Side-chain replacements in a minibinder against a Bys1 family protein

How can a helical binder grip a surface that mixes aromatic rings, small polar side chains and exposed charges? This site, formed by strands and loops of a Bys1 family protein from Hypocreales, offers nonpolar surface to cover, but polar groups buried along the way need partners to replace water. Nothing here is measured: a model predicts every structure and every effect on binding.

Target sequence: MFNKTSILAVGAALVNLASAIGHAKITNSCAFNVTAWSVGSNTAGPYLLTADGGTYDEVLTKDPTTGGRSLKITLEEDGLYNGKAQTNYAYTLDGDKVWYDLSNVFGDPFKGHKLVVASDNPACPSIVLDDGVPTGKNHVKTCESNSSVTLTLCAK

Starting binder, 68 residues: QKRKESEELRKKEEKFEKQYEETKKKYEEYSKSGEDDDESEYLKRMALIALYELEDGLQALQERLEAQ

Here is the predicted structure of the unmutated complex.
Amino acid sequence: MFNKTSILAVGAALVNLASAIGHAKITNSCAFNVTAWSVGSNTAGPYLLTADGGTYDEVLTKDPTTGGRSLKITLEEDGLYNGKAQTNYAYTLDGDKVWYDLSNVFGDPFKGHKLVVASDNPACPSIVLDDGVPTGKNHVKTCESNSSVTLTLCAK
Amino acid sequence: QKRKESEELRKKEEKFEKQYEETKKKYEEYSKSGEDDDESEYLKRMALIALYELEDGLQALQERLEAQ
């Protein structure tokens, strides 16, 4: 008796729900260096993002105290603690959603330069600041948390 | 005089204190809101992150002023 019924498992069709949590990224397309920090209940950095393509990348993280992180960018290497103008790319991770926005404090360090937050998931809404300056109301957007969302400095 | 350096640090401290008080008001406003929606919760969390950062910045500025 030979049973060759090789019902190979099915198996695989895994929905990408096993897919990893997305990433928050910064791409520096400016002709000048910038400095970034990742801030939540603690501060990580400084990180140098070199001109013409320097990048920062972190896995989306739910900070245990604050629920999210703010990726803060200054033109100056020591800008975070010297009251220099900052652009803040912030997010929270809430279940299967990531919420994100873009704001400035102490001035507008990228005034005159386009800022874009966009995702590799085309369903994610983007944030576009054509002149690097927030335009009134908050710009909070949300998307699936398995999406990666990138701030591009000095977008074309 | 060297007092210019201390005066510049005091101006930075005032800037951080002003931002801290503004952010604290926003945090309290978001916390008192009767609305229990996700955007209101997001805004509260952003204010909390900012308060943590501003406290660290004020501490750093005050230490520099004491070293003057």

Each trial makes replacements in the parent sequence, the best design so far, and is compared with it.

Trial 1 changes binder Tyr42 to Leu and Leu48 to His, both in the second helix. Tyr42 lies against target Tyr91, Thr92, Trp99, Tyr100, Asp101 and Val140, hydrogen bonding to Ala90 and Asp101; Leu48 touches target Thr66. For this binder, the pair is predicted to hinder binding severely. No reliable complex emerges, perhaps because leucine cannot cover the patch as a ring does.

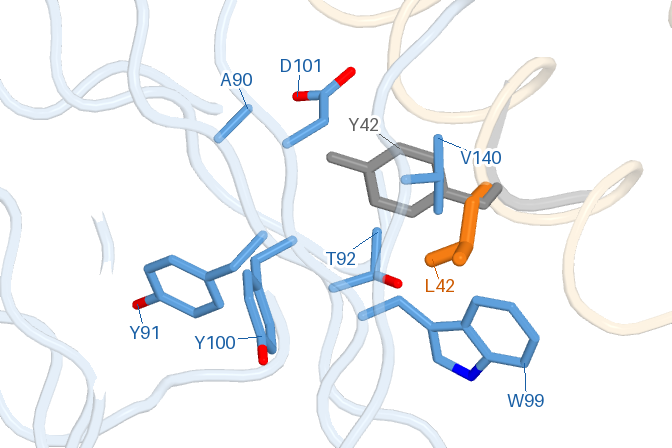
Binder Tyr42 to Leu, overlaid on the parent's pose near target Trp99 and Asp101, with the old side chain gray, the new orange and target residues blue. Dashes in these pictures mark polar contacts in a single prediction; only those that persist from model to model count as bonds in the text.

Trial 2 changes binder Phe16 to Val and Glu53 to Asp. Phe16, in the first helix, meets target Tyr81, Gly83 and Phe106; Glu53, in the second, forms a salt bridge with target Lys72 and a hydrogen bond with Gln86. The pair greatly impairs predicted binding. The model cannot place the binder with certainty, and either shorter side chain may fall short of its partners.

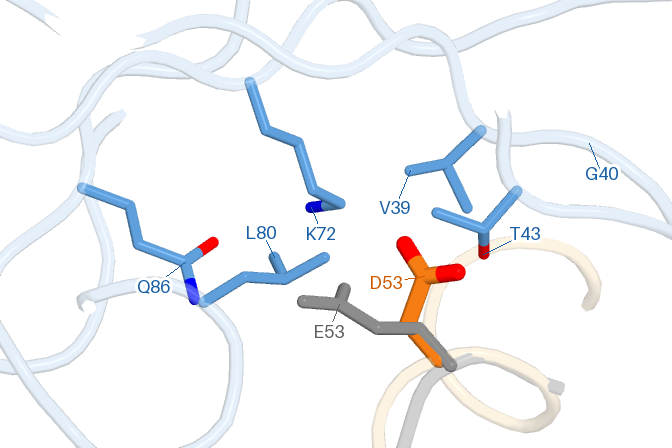
Binder Glu53 to Asp, overlaid on the parent's pose near target Lys72 and Gln86.

Trial 3 changes binder Ser6 to Ile and Tyr42 to Phe. Ser6, in the first helix, has no lasting target contact, while Tyr42 occupies the patch around target Trp99. In this binder, the pair boosts predicted binding and is carried forward. Ile6 also stays off the target, and Phe42 keeps the ring contacts without the hydrogen bonds. Burying the hydroxyl may have cost more than it returned, though neither replacement is tested alone.

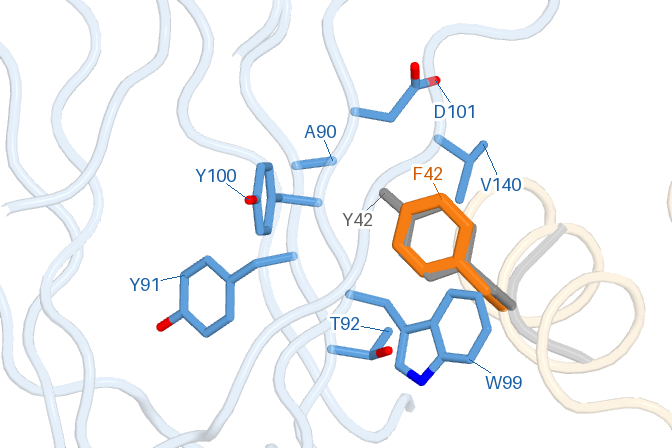
Binder Tyr42 to Phe beside target Ala90, Trp99 and Asp101.

Trial 4 changes binder Phe42 to Trp and Tyr52 to Thr. Phe42 covers the target's Trp99 patch, and Tyr52, further along the second helix, rests against target Ser41, Thr65 and Thr66. The variant is expected to lose much of its affinity. Its placement is unresolved; tryptophan could be too bulky, or threonine too short.

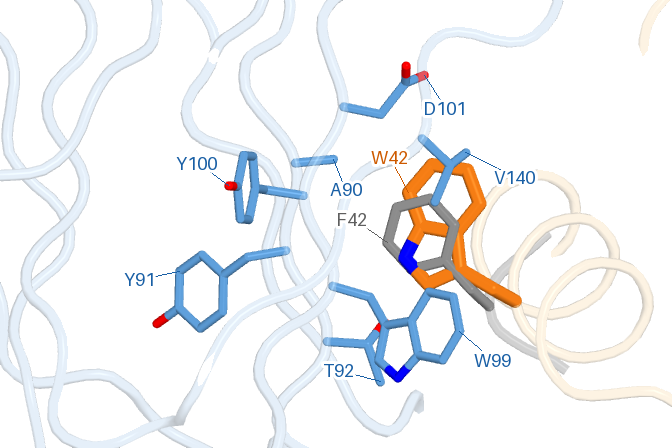
Binder Phe42 to Trp among target Thr92, Trp99 and Val140.

Trial 5 changes binder Phe16 to Trp and Tyr52 to Ser. The old rings touch target Tyr81, Gly83 and Phe106, and target Ser41, Thr65 and Thr66, respectively. These replacements strongly hinder modelled binding. No dependable pose results, possibly through crowding at 16 or lost coverage at 52.

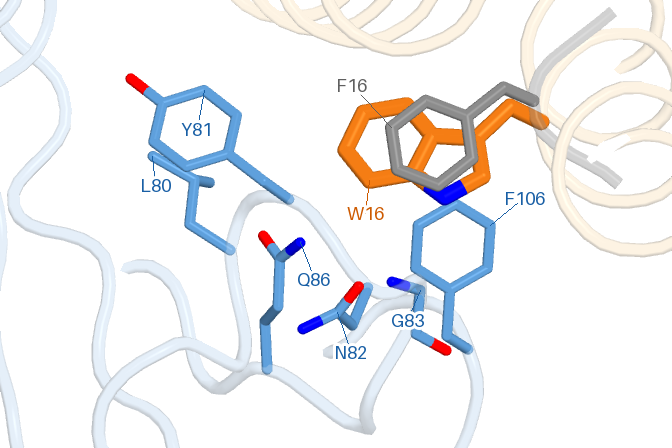
Binder Phe16 to Trp near target Tyr81, Gly83 and Phe106.

Trial 6 changes binder Arg45 to Asp and Ile49 to Trp, a helical turn apart. Arg45 touches target Thr66 and Thr92, near the like-charged Lys62; Ile49 nestles against target Val39, Gly40, Thr66 and Arg69. Together they sharply impair computed binding. Asp45 makes no steady contact, Trp49 reaches only target Thr65 and Thr66, and the first helix loses contacts with target Tyr81, Asn82 and Phe106. The large ring may be displacing the binder.

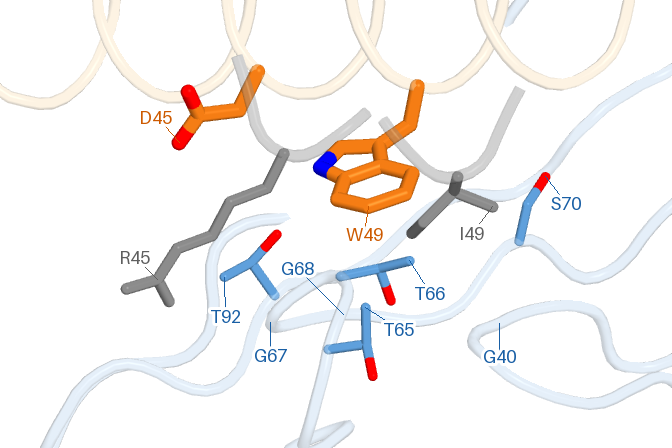
Binder Arg45 to Asp and Ile49 to Trp near target Thr65, Thr66 and Thr92.

Trial 7 changes binder Tyr52 to Ile and Leu54 to Pro. Tyr52 covers target Ser41, Thr65 and Thr66, while Leu54 only grazes target Phe106. In this binder, the pair greatly reduces predicted binding. The model finds no convincing arrangement. Proline lacks the backbone amide hydrogen a helix needs, a plausible cause, although Ile52 may contribute.

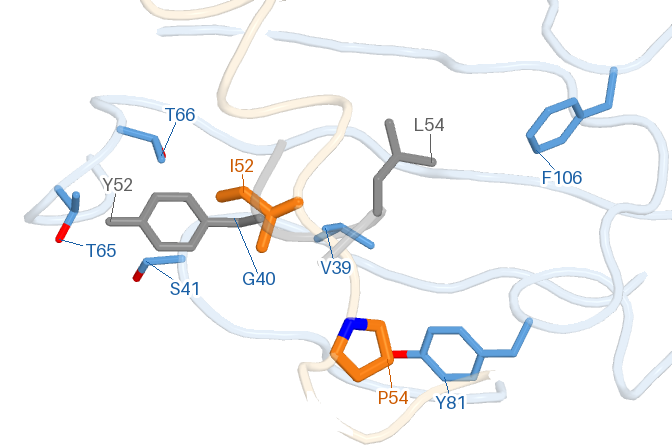
Binder Tyr52 to Ile and Leu54 to Pro, overlaid on the parent's pose near target Thr65, Thr66 and Phe106.

Trial 8 changes binder Lys15 to Arg and Leu54 to Glu. Lys15 hydrogen bonds to the backbone of target Gly83 and lies against Phe106, which Leu54 brushes. The variant is predicted to lose a great deal of affinity. Arg15 keeps its contacts and adds a hydrogen bond to target Phe106, but Glu54 stays clear, and binder Phe16 and Asp56 lose target Tyr81. A charge at 54 may unsettle how the helices sit together.

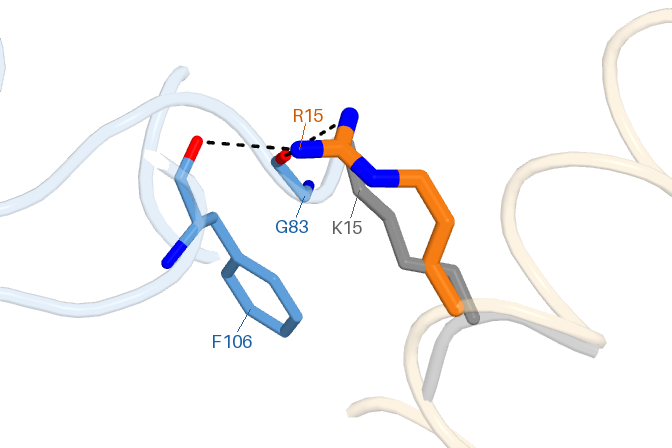
Binder Lys15 to Arg beside target Gly83 and Phe106.

Trial 9 changes binder Glu39 to Met, Ile49 to Val and Leu61 to Lys. Glu39 touches target Trp99 and Val140 and hydrogen bonds to Asn138; Ile49 meets target Val39, Gly40, Thr66 and Arg69; Leu61 skims target Tyr81. The combination is predicted to hinder binding. Met39 touches target Asn138 and Val140, Val49 trades Arg69 for Gly68, and Lys61 bonds to the backbone of Tyr81. Binder Arg64 loses its hydrogen bond to target Asn82, which may contribute.

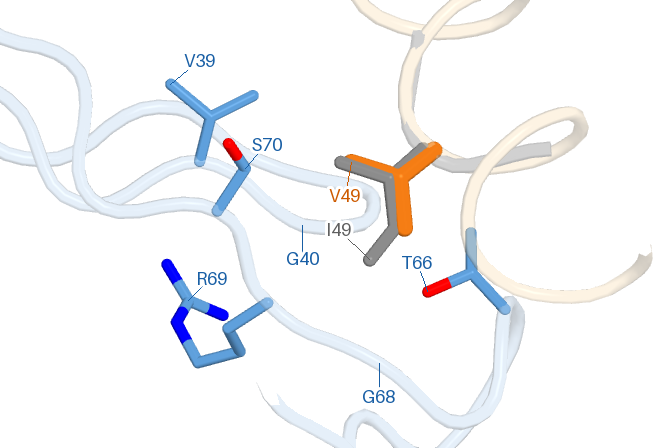
Binder Ile49 to Val near target Val39, Thr66 and Gly68.

Trial 10 changes binder Leu43 to Phe and Arg64 to Lys. Leu43 just reaches target Val140, and Arg64 hydrogen bonds to target Asn82. The pair hardly moves predicted binding, so the parent sequence stays. Phe43 meets Val140 more fully, while Lys64 only grazes Asn82. The effects may cancel, or both may be minor.

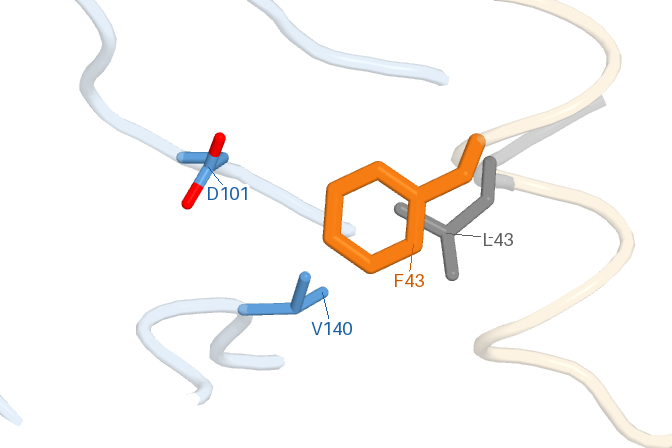
Binder Leu43 to Phe near target Asp101 and Val140.

Trial 11 changes binder Phe16 to Leu and Phe42 to Asp. The first ring sits by target Tyr81 and Phe106, the second by target Trp99 and Asp101. In this binder, the pair reduces modelled binding drastically. No trustworthy complex forms. Asp42 would bury a negative charge beside another, probably a heavy cost, so Leu16 cannot be judged separately.

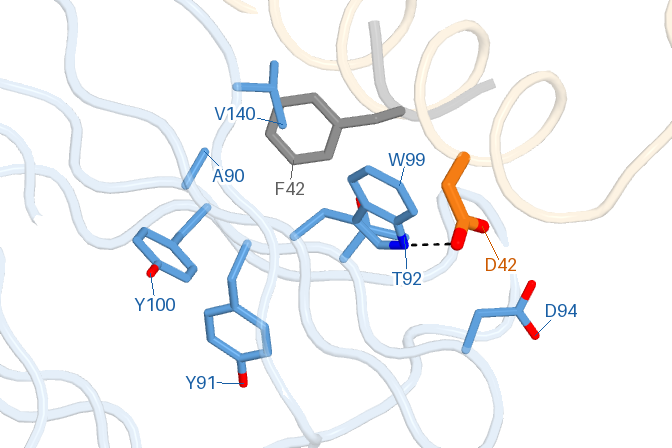
Binder Phe42 to Asp among target Thr92, Asp94 and Trp99.

Trial 12 changes binder Glu39 to Val and Ile49 to Val. Glu39 contacts target Trp99, Asn138 and Val140, and Ile49 contacts target Val39, Gly40, Thr66 and Arg69. The variant is expected to gain affinity and becomes the parent sequence. Binder Val39 touches only target Val140, Val49 again trades Arg69 for Gly68, and binder Arg45 gains a salt bridge with target Asp94. Smaller side chains may let the helix settle more comfortably. Since trial 9 shares Val49, the difference between them lies at 39, 61 or both.

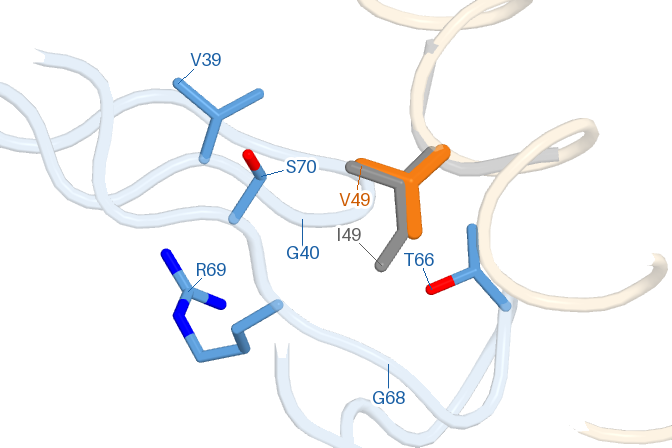
Binder Ile49 to Val beside target Val39, Gly40 and Gly68.

Trial 13 changes binder Glu53 to Lys and Leu54 to Lys. Glu53 touches target Val39 and pairs with Lys72; Leu54 lightly contacts target Phe106. For this binder, the pair is computed to hinder binding severely. The pose becomes uncertain. Lys53 would repel its former partner, and Lys54 again puts charge in place of a hydrophobic side chain.

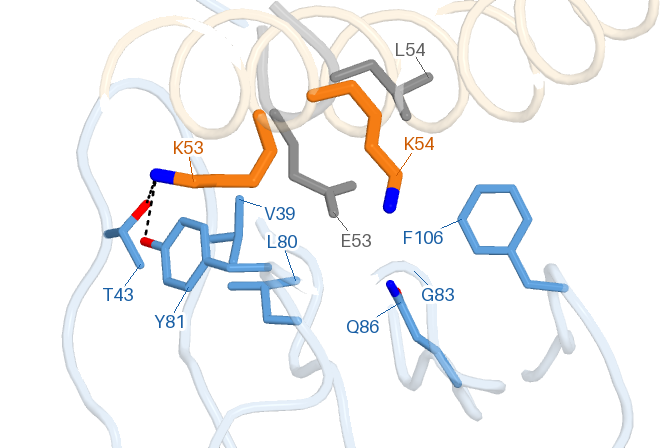
Binder Glu53 to Lys and Leu54 to Lys near target Val39, Gln86 and Phe106.

Trial 14 changes binder Lys12 to Ile, Asp38 to Gly and Met46 to Lys. Lys12 hydrogen bonds to target Asn82, Asp38 touches target Trp99, and Met46 lies against target Gly68, Arg69, Ser70 and Ala90. The combination improves predicted binding and is carried forward. Ile12 still touches Asn82, Gly38 scarcely reaches Trp99, and Lys46 keeps Ala90 while forming a salt bridge with target Asp101 and a hydrogen bond with Ser103. Giving Asp101 a charged partner is a likely benefit, but the other replacements may share the credit.

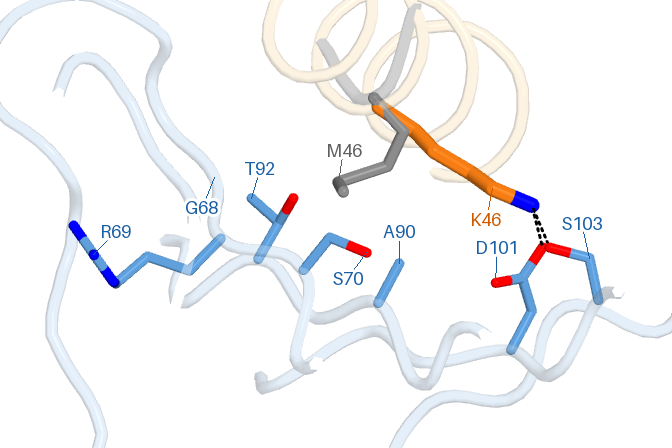
Binder Met46 to Lys beside target Ala90, Asp101 and Ser103.

Trial 15 changes binder Phe16 to Tyr, Leu48 to His and Tyr52 to Leu. Phe16 meets target Tyr81, Gly83 and Phe106, Leu48 meets target Thr66, and Tyr52 spans target Ser41, Thr65 and Thr66. The set does not appreciably alter modelled binding and is not kept. Tyr16 adds a hydrogen bond to the backbone of target Leu80, His48 adds Thr65, and Leu52 retains only Thr66. A ring at 52 therefore seems dispensable, at least in this company.

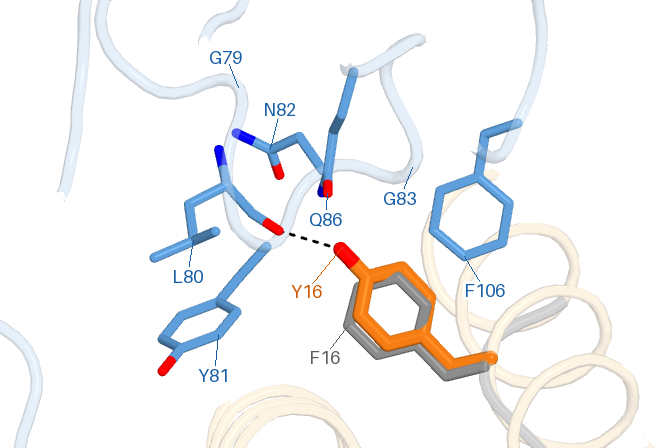
Binder Phe16 to Tyr near target Leu80, Tyr81 and Phe106.

Trial 16 changes binder Arg45 to His and Leu48 to His. Arg45 touches target Gly67 and Thr92 and pairs with Asp94, close to Lys62; Leu48 touches target Thr66. The variant is expected to keep roughly the affinity of the parent sequence, which stays. His45 keeps Gly67 and Thr92 and bonds to the backbone of Thr66, which His48 still touches. That bond and less repulsion from Lys62 may offset the lost salt bridge. The tolerance of His48 also points to Leu42 as the trouble in trial 1.

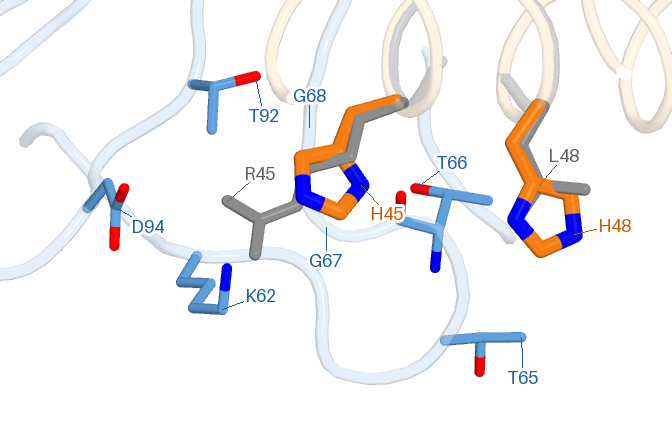
Binder Arg45 to His and Leu48 to His near target Lys62, Thr66 and Asp94.

The best design comes from trial 14 and carries Ile6, Ile12, Gly38, Val39, Phe42, Lys46 and Val49. It is predicted to bind far better than the starting binder, with a confidently modelled interface.

Final sequence: QKRKEIEELRKIEEKFEKQYEETKKKYEEYSKSGEDDGVSEFLKRKALVALYELEDGLQALQERLEAQ

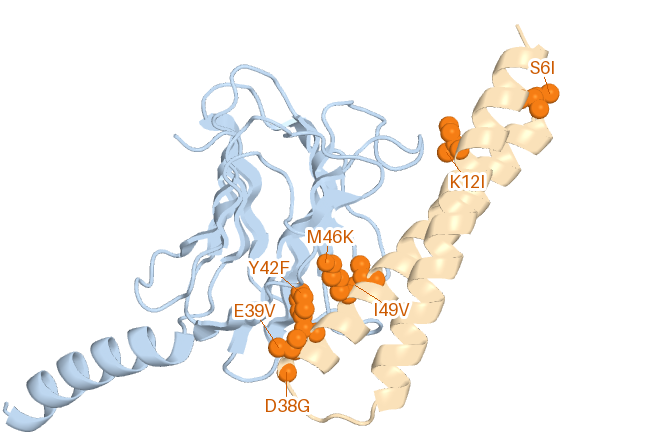
The final complex, target pale blue and binder pale orange, with side chains that differ from the start as orange spheres.

Because replacements come in groups, preferences at single positions remain inferences. The predictions favor phenylalanine at binder position 42, on the target's Trp99 patch, and phenylalanine or tyrosine at 16, beside target Tyr81 and Phe106, with Lys15 and Gln19 alongside. They favor compact valines at binder 39 and 49, and matched charges, with binder Lys46 facing target Asp101 and Glu53 facing Lys72. Around the target's Thr66 loop there is more freedom: histidine appears acceptable at binder 45 and 48, and leucine at 52. The predictions argue against designs with tryptophan at binder 16, 42 or 49, leucine or aspartate at 42, serine or threonine at 52, a shortened or reversed charge at 53, and proline or a charge at 54.